Substitutions in a nanobody against a CARD domain-containing protein

The target was a CARD domain-containing protein from Percomorphaceae.

Target sequence: MEEKKLFSVRKEFINRVSTSVLKDLLDVLLQERVINSGEMEDIQAMPRTEKASALIDMVLRKGQLACKILIDAFCKQDPFLSEWLQLKTQR

Starting nanobody, numbered sequentially rather than by an antibody scheme: DVQLVESGGGLVQPGGSLRLSCAASGFTFSTYAMGWFRQAPGKEREFIGAILAFNGATYYAISERGRFTISRDNSKNTLYLQMNSLRPEDTAVYYCAADESPLNLELDPSAVDYWGQGTLVTVSS

The predicted pose of the binder on its target:
């Protein structure tokens, strides 16, 4: 399921995702109302080294649809890393 | 006034198809996630799926197994549910719903902003 899929790549996501991709992911999550403006601001105020873990762990706590939205956005924003992690959308 | 009005329900034979519509008014349709639910007699309301406001991506409950398709037309403020290969267990009142957060549609229906009145679908020989 989407939550298990996202969790399986958690470590590599945190270690390898770029700052620009993180910003784009936050923008998608805010626009689609998966996160609110307060959650966005909380993550943006964190040290760079903590932003990726805070983002993925927050989404993991928000259920299957939230996890699907993050996975789909990540595959679009970083297709090479997401393919390497085997996160391709199966539609 | 906000209104969600479902239509297209009726009697259909097993194996048939129906397309339900949900006409929306009174809010900015394009900024709302939309969802479909159903409630069979004597059962709890069941989440069918949702469609996102911005990118139009869809999410379906696993039990639907690809028989149902959700779409939206923002120019007509209308949400659609295409149902194929209908079975008697699909008999239910079908509801559309709208909320700014798609998570409320999936996880907390009691927090959902707007509901339609429902349209009855009966699948029977």
């Amino acid at each position: 399921m989407e939550e298990k899929k996202l969790f399986s790549v958690r470590k590599e996501f945190i270690n390898r995702v770029s700052t620009s991709v993180l910003k784009d992911l936050l923008d998608v999550l805010l626009q689609e109302r998966v996160i609110n403006s307060g959650e966005m601001e909380d993550i943006q105020a964190m040290p760079r080294t903590e932003k990726a873990s805070a983002l993925i762990d927050m989404v993991l706590r928000k259920g299957q649809l939230a996890c699907k939205i993050l996975i789909d956005a990540f595959c679009k924003q970083d297709p090479f890393l997401s393919e390497w992690l085997q996160l391709k959308t199966q539609r | 006034d906000v209104q969600l009005v479902e239509s297209g329900g009726g009697l259909v034979q097993p194996g048939g198809s129906l397309r339900l519509s949900c006409a929306a008014s009174g809010f900015t349709f394009s900024t709302y996630a939309m969802g479909w639910f159903r409630q069979a007699p004597g059962k709890e309301r069941e989440f069918i799926g949702a469609i996102l406001a911005f990118n139009g991506a869809t999410y379906y409950a696993i039990s639907e197994r690809g028989r149902f398709t959700i779409s939206r037309d923002n120019s007509k403020n209308t949400l659609y549910l295409q149902m194929n290969s209908l079975r008697p267990e699909d008999t239910a009142v079908y509801y559309c719903a709208a909320d700014e957060s798609p998570l409320n549609l999936e996880l907390d229906p009691s927090a959902v902003d707007y509901w339609g009145q429902g349209t009855l679908v009966t699948v029977s020989s």

All structures and binding outcomes described here were predicted by computation, and none was measured.

Trial 1. The nanobody received arginine in place of Thr31, leucine in place of Phe54, leucine in place of Glu100 and aspartate in place of Asn104. The combination was predicted to be harmful. Originally, Phe54 in CDR2 lay against target Gln31 and Glu32, and Glu100 in CDR3 formed a salt bridge with target Arg33, while the other two residues had no stable contact. The variant could not be placed reliably on the target. Removing the salt bridge may have contributed, but no substitution was isolated.

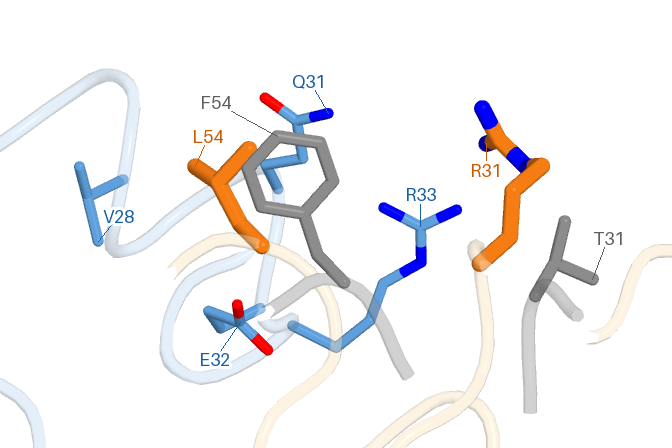
Leucine in place of Phe54 and arginine in place of Thr31, with old side chains gray, new ones orange, and target Val28, Gln31, Glu32 and Arg33 blue. The close-ups each come from a single predicted structure, whose polar contacts are dashed; the text goes by what most predictions agree on, which may be fewer bonds.

Trial 2. Leucine in place of Phe54, made alone on the starting design, was predicted to be harmful. Besides touching target Gln31 and Glu32, Phe54 had hydrogen-bonded to Glu32 through its backbone. Leucine could in principle keep that bond, and with no dependable model of the complex, the contacts did not explain the loss.

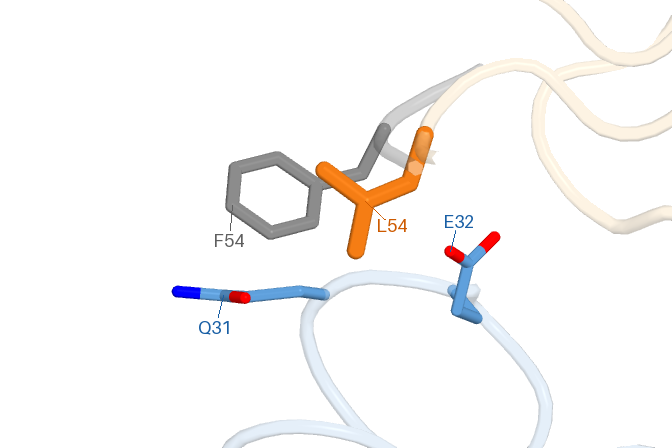
Leucine in place of Phe54, with target Gln31 and Glu32.

Trial 3. Tryptophan in place of Leu52, in CDR2, was predicted to be harmful. The leucine had rested against target Glu32 and Ile69. The variant's position was uncertain, but the much larger indole ring may not have fitted that space.

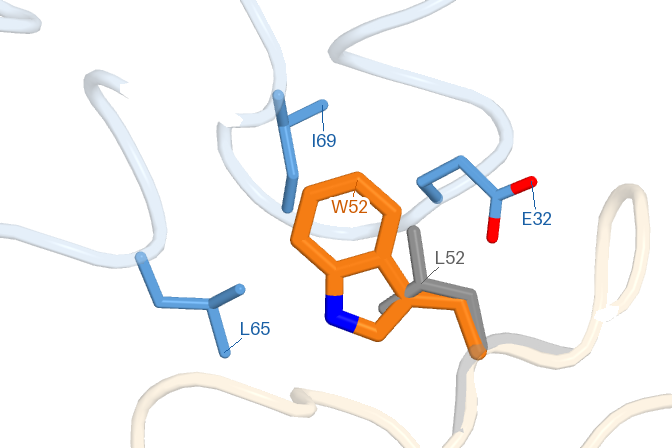
Tryptophan in place of Leu52, overlaid on the earlier pose with target Glu32, Leu65 and Ile69.

Trial 4. This trial combined phenylalanine in place of Leu52, aspartate in place of both Asn55 and Ser101, and glutamine in place of Glu106. Together they were predicted to be harmful, so the starting design was kept. The backbone of Asn55 had hydrogen-bonded to target Glu32, while Ser101 and Glu106 had bonded to the target backbone at Arg33 and Leu65, respectively. No convincing binding arrangement emerged. Extra bulk at position 52, or a new negative charge near target Glu32, could have been responsible.

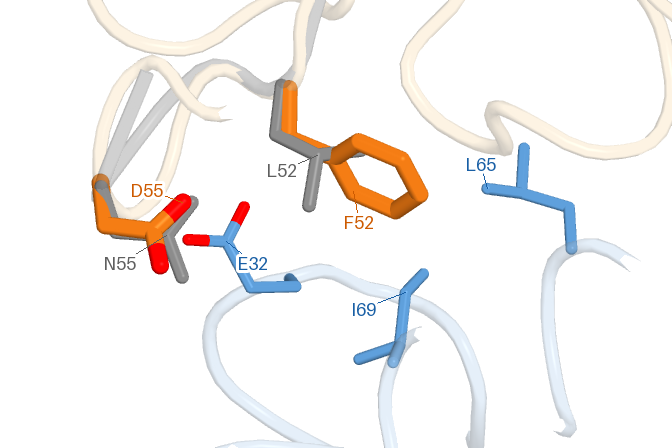
Phenylalanine in place of Leu52 and aspartate in place of Asn55, overlaid on the earlier pose with target Glu32, Leu65 and Ile69.

Trial 5. Arginine in place of Ala53, in CDR2, was predicted to be helpful. Alanine had only grazed target Glu32. Arginine hydrogen-bonded to the backbone of target Gln31, bonded through its own backbone to Glu32, and lay against Arg33. These gains apparently outweighed both the nearness of two positive charges and the loss of packing between binder Phe54 and target Glu32. The variant became the best design so far.

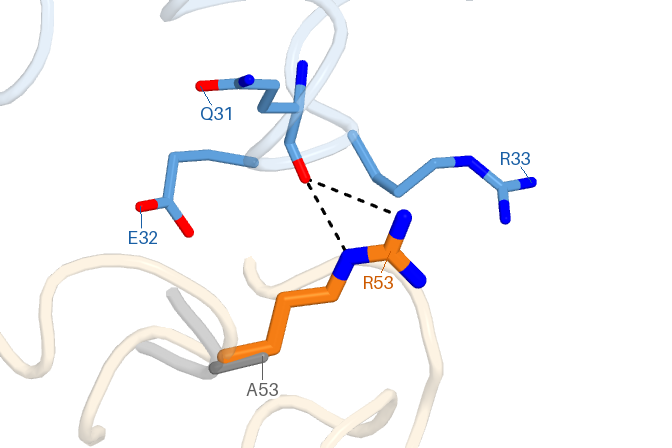
Arginine in place of Ala53, with target Gln31, Glu32 and Arg33.

Trial 6. With Arg53 present, leucine in place of Phe54 was predicted to be very harmful. The phenylalanine had still rested on target Gln31 and kept its backbone bond to Glu32, whereas the variant had no reliable placement. The aromatic ring seemed to matter in this version of the loop, for reasons the contacts left unclear.

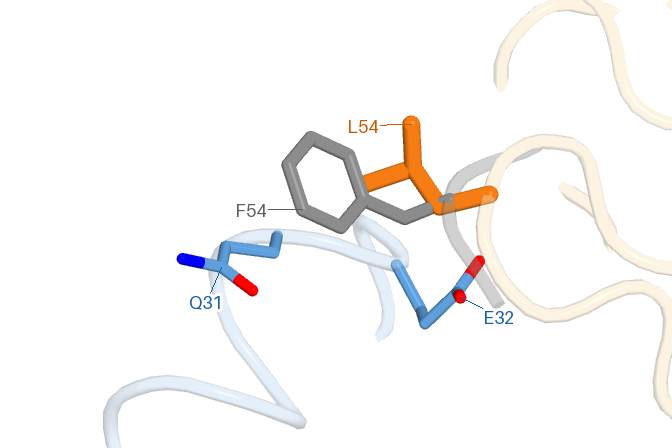
Leucine in place of Phe54, beside target Gln31 and Glu32.

Trial 7. Glutamate in place of Tyr59, in CDR2, was predicted to be harmful. Tyrosine had lain against target Leu65 and Lys68. The nanobody now adopted a different pose, in which Glu59 formed a salt bridge with target Arg33. A short acidic side chain was probably a poor replacement for a ring covering the hydrocarbon parts of leucine and lysine, and the new ion pair evidently did not compensate.

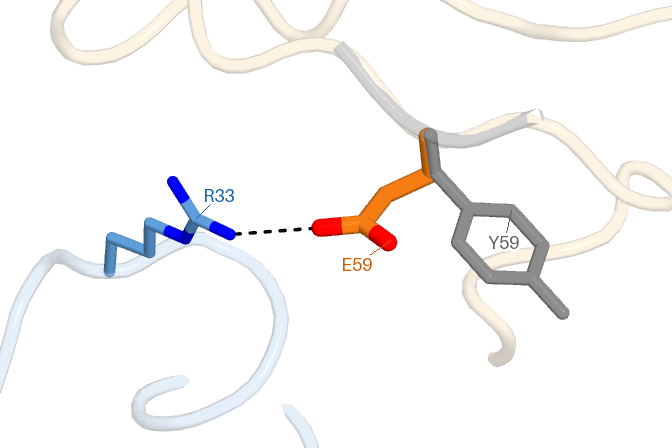
Glutamate in place of Tyr59, with target Arg33 and the old binder overlaid on the new pose.

Trial 8. In CDR3, asparagine in place of Ser101 was predicted to be strongly harmful. Serine had hydrogen-bonded to the backbone of target Arg33. No trustworthy complex was obtained, but the longer amide may have been unable to reproduce a short-reach bond on which this design relied.

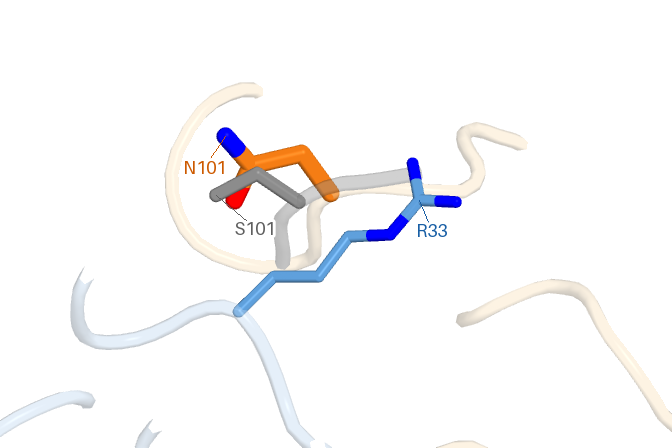
Asparagine in place of Ser101, with target Arg33.

Trial 9. The binder received arginine in place of Thr31, leucine in place of Phe54, serine in place of Asp99 and asparagine in place of Ser101. The set was predicted to be very harmful. Binder positions 31 and 99 made no stable contact before or after. Leu54 lay against target Gln31 and Glu32 but lacked the backbone bond, and Asn101 merely brushed target Arg33. Elsewhere, Leu52 lost its packing on target Glu32, Asn55 its bond to that residue, and Pro102 its packing on target Arg33. New contacts from Leu52 to target Leu65 and from Glu106 to target Gln64 apparently did not offset the losses around Glu32 and Arg33.

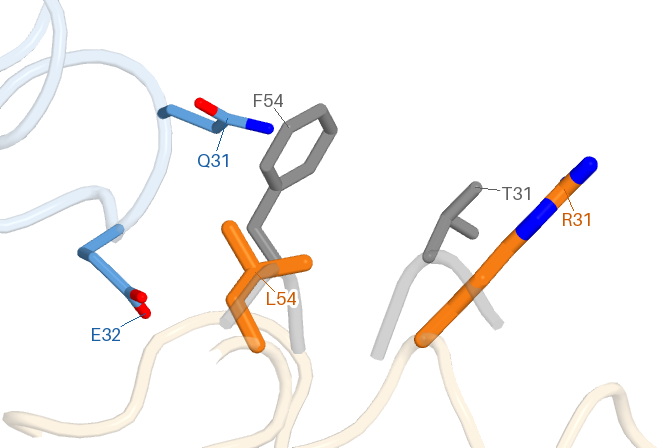
Leucine in place of Phe54 and arginine in place of Thr31, with target Gln31 and Glu32.

Trial 10. Leucine in place of Phe54, tryptophan in place of Ala57, asparagine in place of Ser101 and proline in place of Leu107 were together predicted to be strongly harmful. Ala57 had made no stable contact, and Leu107 had only skimmed target Lys62. The variant's contacts could not be established. The substitutions at 54 and 101 had each been harmful alone and might have sufficed, so little could be learned about the other two.

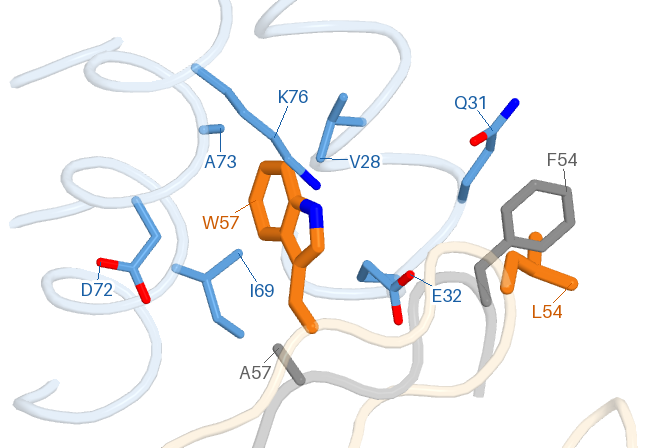
Leucine in place of Phe54 and tryptophan in place of Ala57, with target residues including Val28, Glu32, Ile69, Asp72 and Ala73.

Trial 11. This variant carried tyrosine in place of Leu52, glutamine in place of both Arg53 and Leu107, and lysine in place of Pro102. It was predicted to be very harmful, and no dependable pose was found. It gave up the arginine gained in trial 5, enlarged position 52, and put a positive charge where proline had touched target Arg33 and Leu65. Any of these could have contributed.

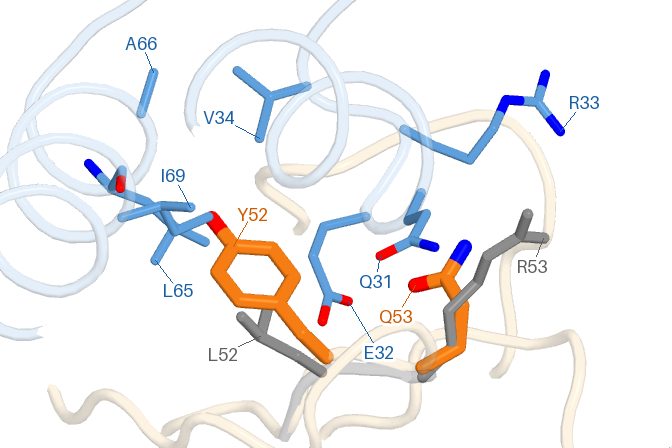
Glutamine in place of Arg53 and tyrosine in place of Leu52, overlaid on the earlier pose with target residues including Gln31, Glu32, Arg33 and Ile69.

Trial 12. Leucine in place of Pro102, in CDR3, was predicted to be strongly harmful. Proline had sat against target Arg33 and Leu65, and the variant could not be positioned with confidence. Hydrophobicity alone seemed insufficient, perhaps because proline also restricted the shape of the loop.

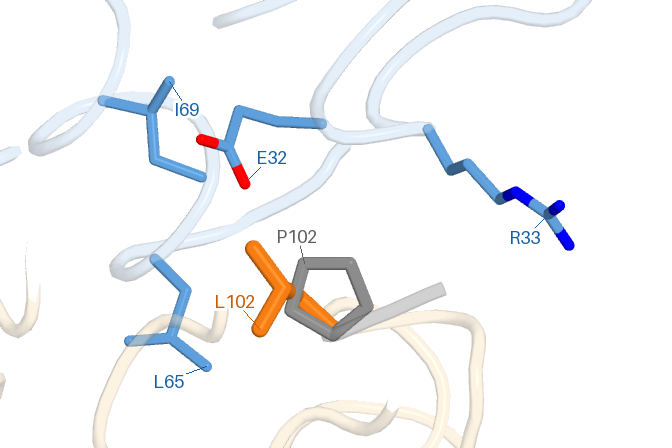
Leucine in place of Pro102, with target Glu32, Arg33, Leu65 and Ile69.

Trial 13. Tyrosine in place of Pro102 was predicted to be very harmful. Again, no reliable arrangement replaced the proline's contacts. The cost of both an aliphatic and an aromatic replacement suggested that this site favored a compact, rigid residue.

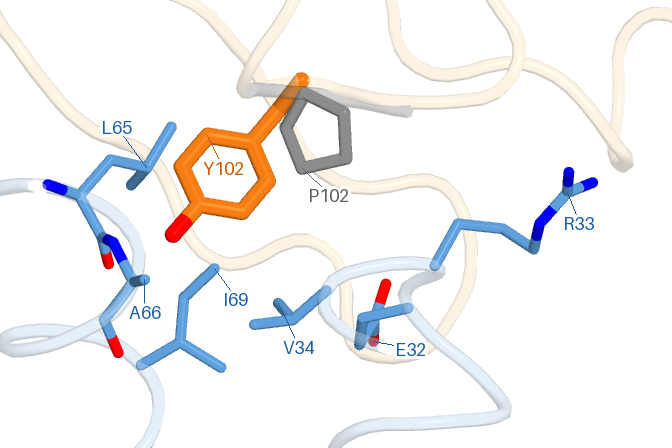
Tyrosine in place of Pro102, overlaid on the earlier pose with target residues including Arg33, Val34, Leu65 and Ile69.

Trial 14. Glutamine in place of Ser101 was predicted to be strongly harmful, and left the binding mode unresolved. Like asparagine, glutamine can form hydrogen bonds, but it probably lacked the geometry to replace serine's bond to the backbone of target Arg33.

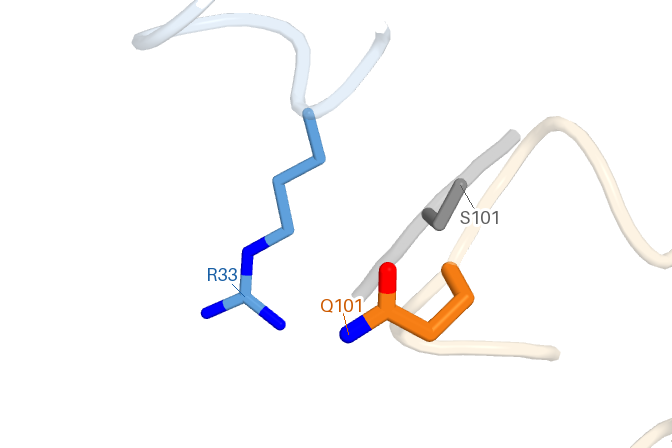
Glutamine in place of Ser101, with target Arg33.

Trial 15. Arginine in place of Leu107, in CDR3, was predicted to be helpful. Leucine had scarcely reached target Lys62, whereas arginine lay along it and hydrogen-bonded to its backbone. As at position 53, a long hydrogen-bond donor apparently found the target backbone despite a positive residue nearby. Arg107 joined Arg53 in the best design so far.

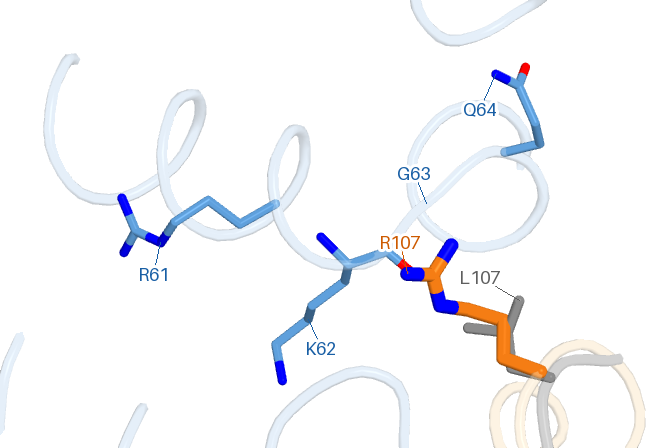
Arginine in place of Leu107, with target Arg61, Lys62, Gly63 and Gln64.

Trial 16. The binder received leucine in place of Phe54, alanine in place of Asn55, tryptophan in place of Ala57 and lysine in place of Ser101. The set was predicted to be helpful and was kept. Where Ala57 had made no stable contact, tryptophan covered target Val28, Ile69, Asp72 and Ala73, a largely nonpolar helical patch suited to a broad ring. Leu54 touched target Gln31 and Glu32, and both Leu54 and Ala55 kept their backbone bonds to Glu32. Binder Thr58 gained a backbone bond to target Lys68, and Tyr59 gained packing on target Gln64. However, Lys101 only grazed target Arg33, without serine's bond, and Arg53 no longer lay against that residue. The new tryptophan surface may have offset these losses, but it was never tested alone and had also been part of the harmful set in trial 10.

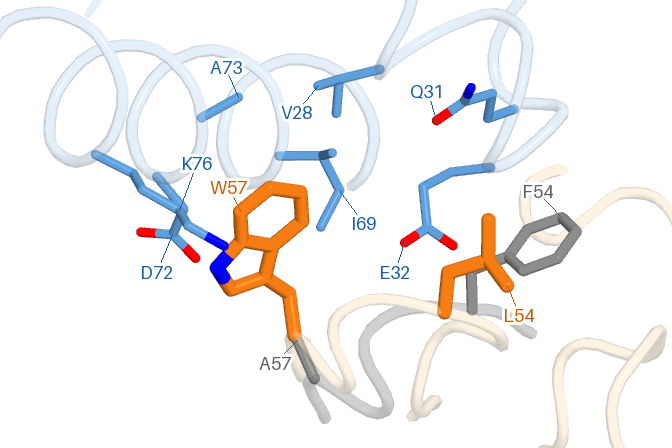
Tryptophan in place of Ala57 and leucine in place of Phe54, with target residues including Val28, Glu32, Ile69, Asp72 and Ala73.

The best design overall came from trial 16 and carried Arg53, Leu54, Ala55, Trp57, Lys101 and Arg107. Its interface was modelled with confidence, and it was predicted to bind far better than the starting nanobody.

Final sequence: DVQLVESGGGLVQPGGSLRLSCAASGFTFSTYAMGWFRQAPGKEREFIGAILRLAGWTYYAISERGRFTISRDNSKNTLYLQMNSLRPEDTAVYYCAADEKPLNLERDPSAVDYWGQGTLVTVSS

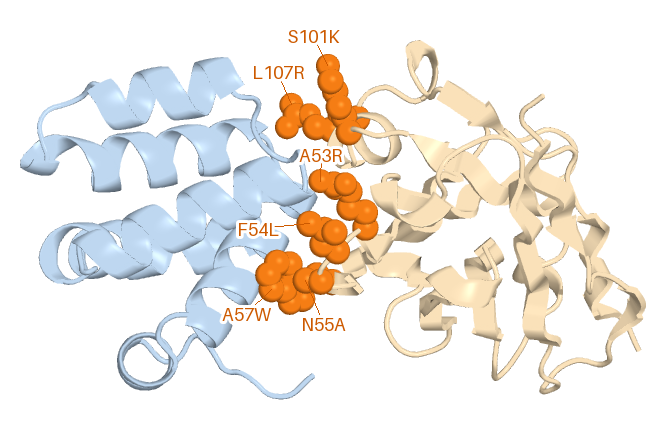
The whole final complex, with the target pale blue, the binder pale orange and side chains that differ from the start as orange spheres.

In CDR2, the predictions favored backbone hydrogen bonds from positions 53 to 55 to target Glu32, with arginine at 53 also reaching the backbone of Gln31. Around these sat a medium-sized leucine at 52, an aromatic tyrosine at 59 over target Leu65 and Lys68, and, within the final combination, tryptophan at 57 over target Val28 and Ile69. In CDR3, they favored proline at 102 and arginine at 107, which reached the backbone of target Lys62. The interface also retained Glu100 paired with target Arg33, Leu103 against target Val34, Lys62 and Ala66, and Glu106 bonded to the backbone of target Leu65, although none of these three was varied alone.

The predictions disfavored aromatic residues at binder position 52, glutamate at 59, amides at 101 and larger residues at 102. Leucine at 54 was disfavored on its own, and both it and the loss of Ser101 were accepted only in the combination of Leu54, Ala55, Trp57 and Lys101, on a design already carrying both new arginines.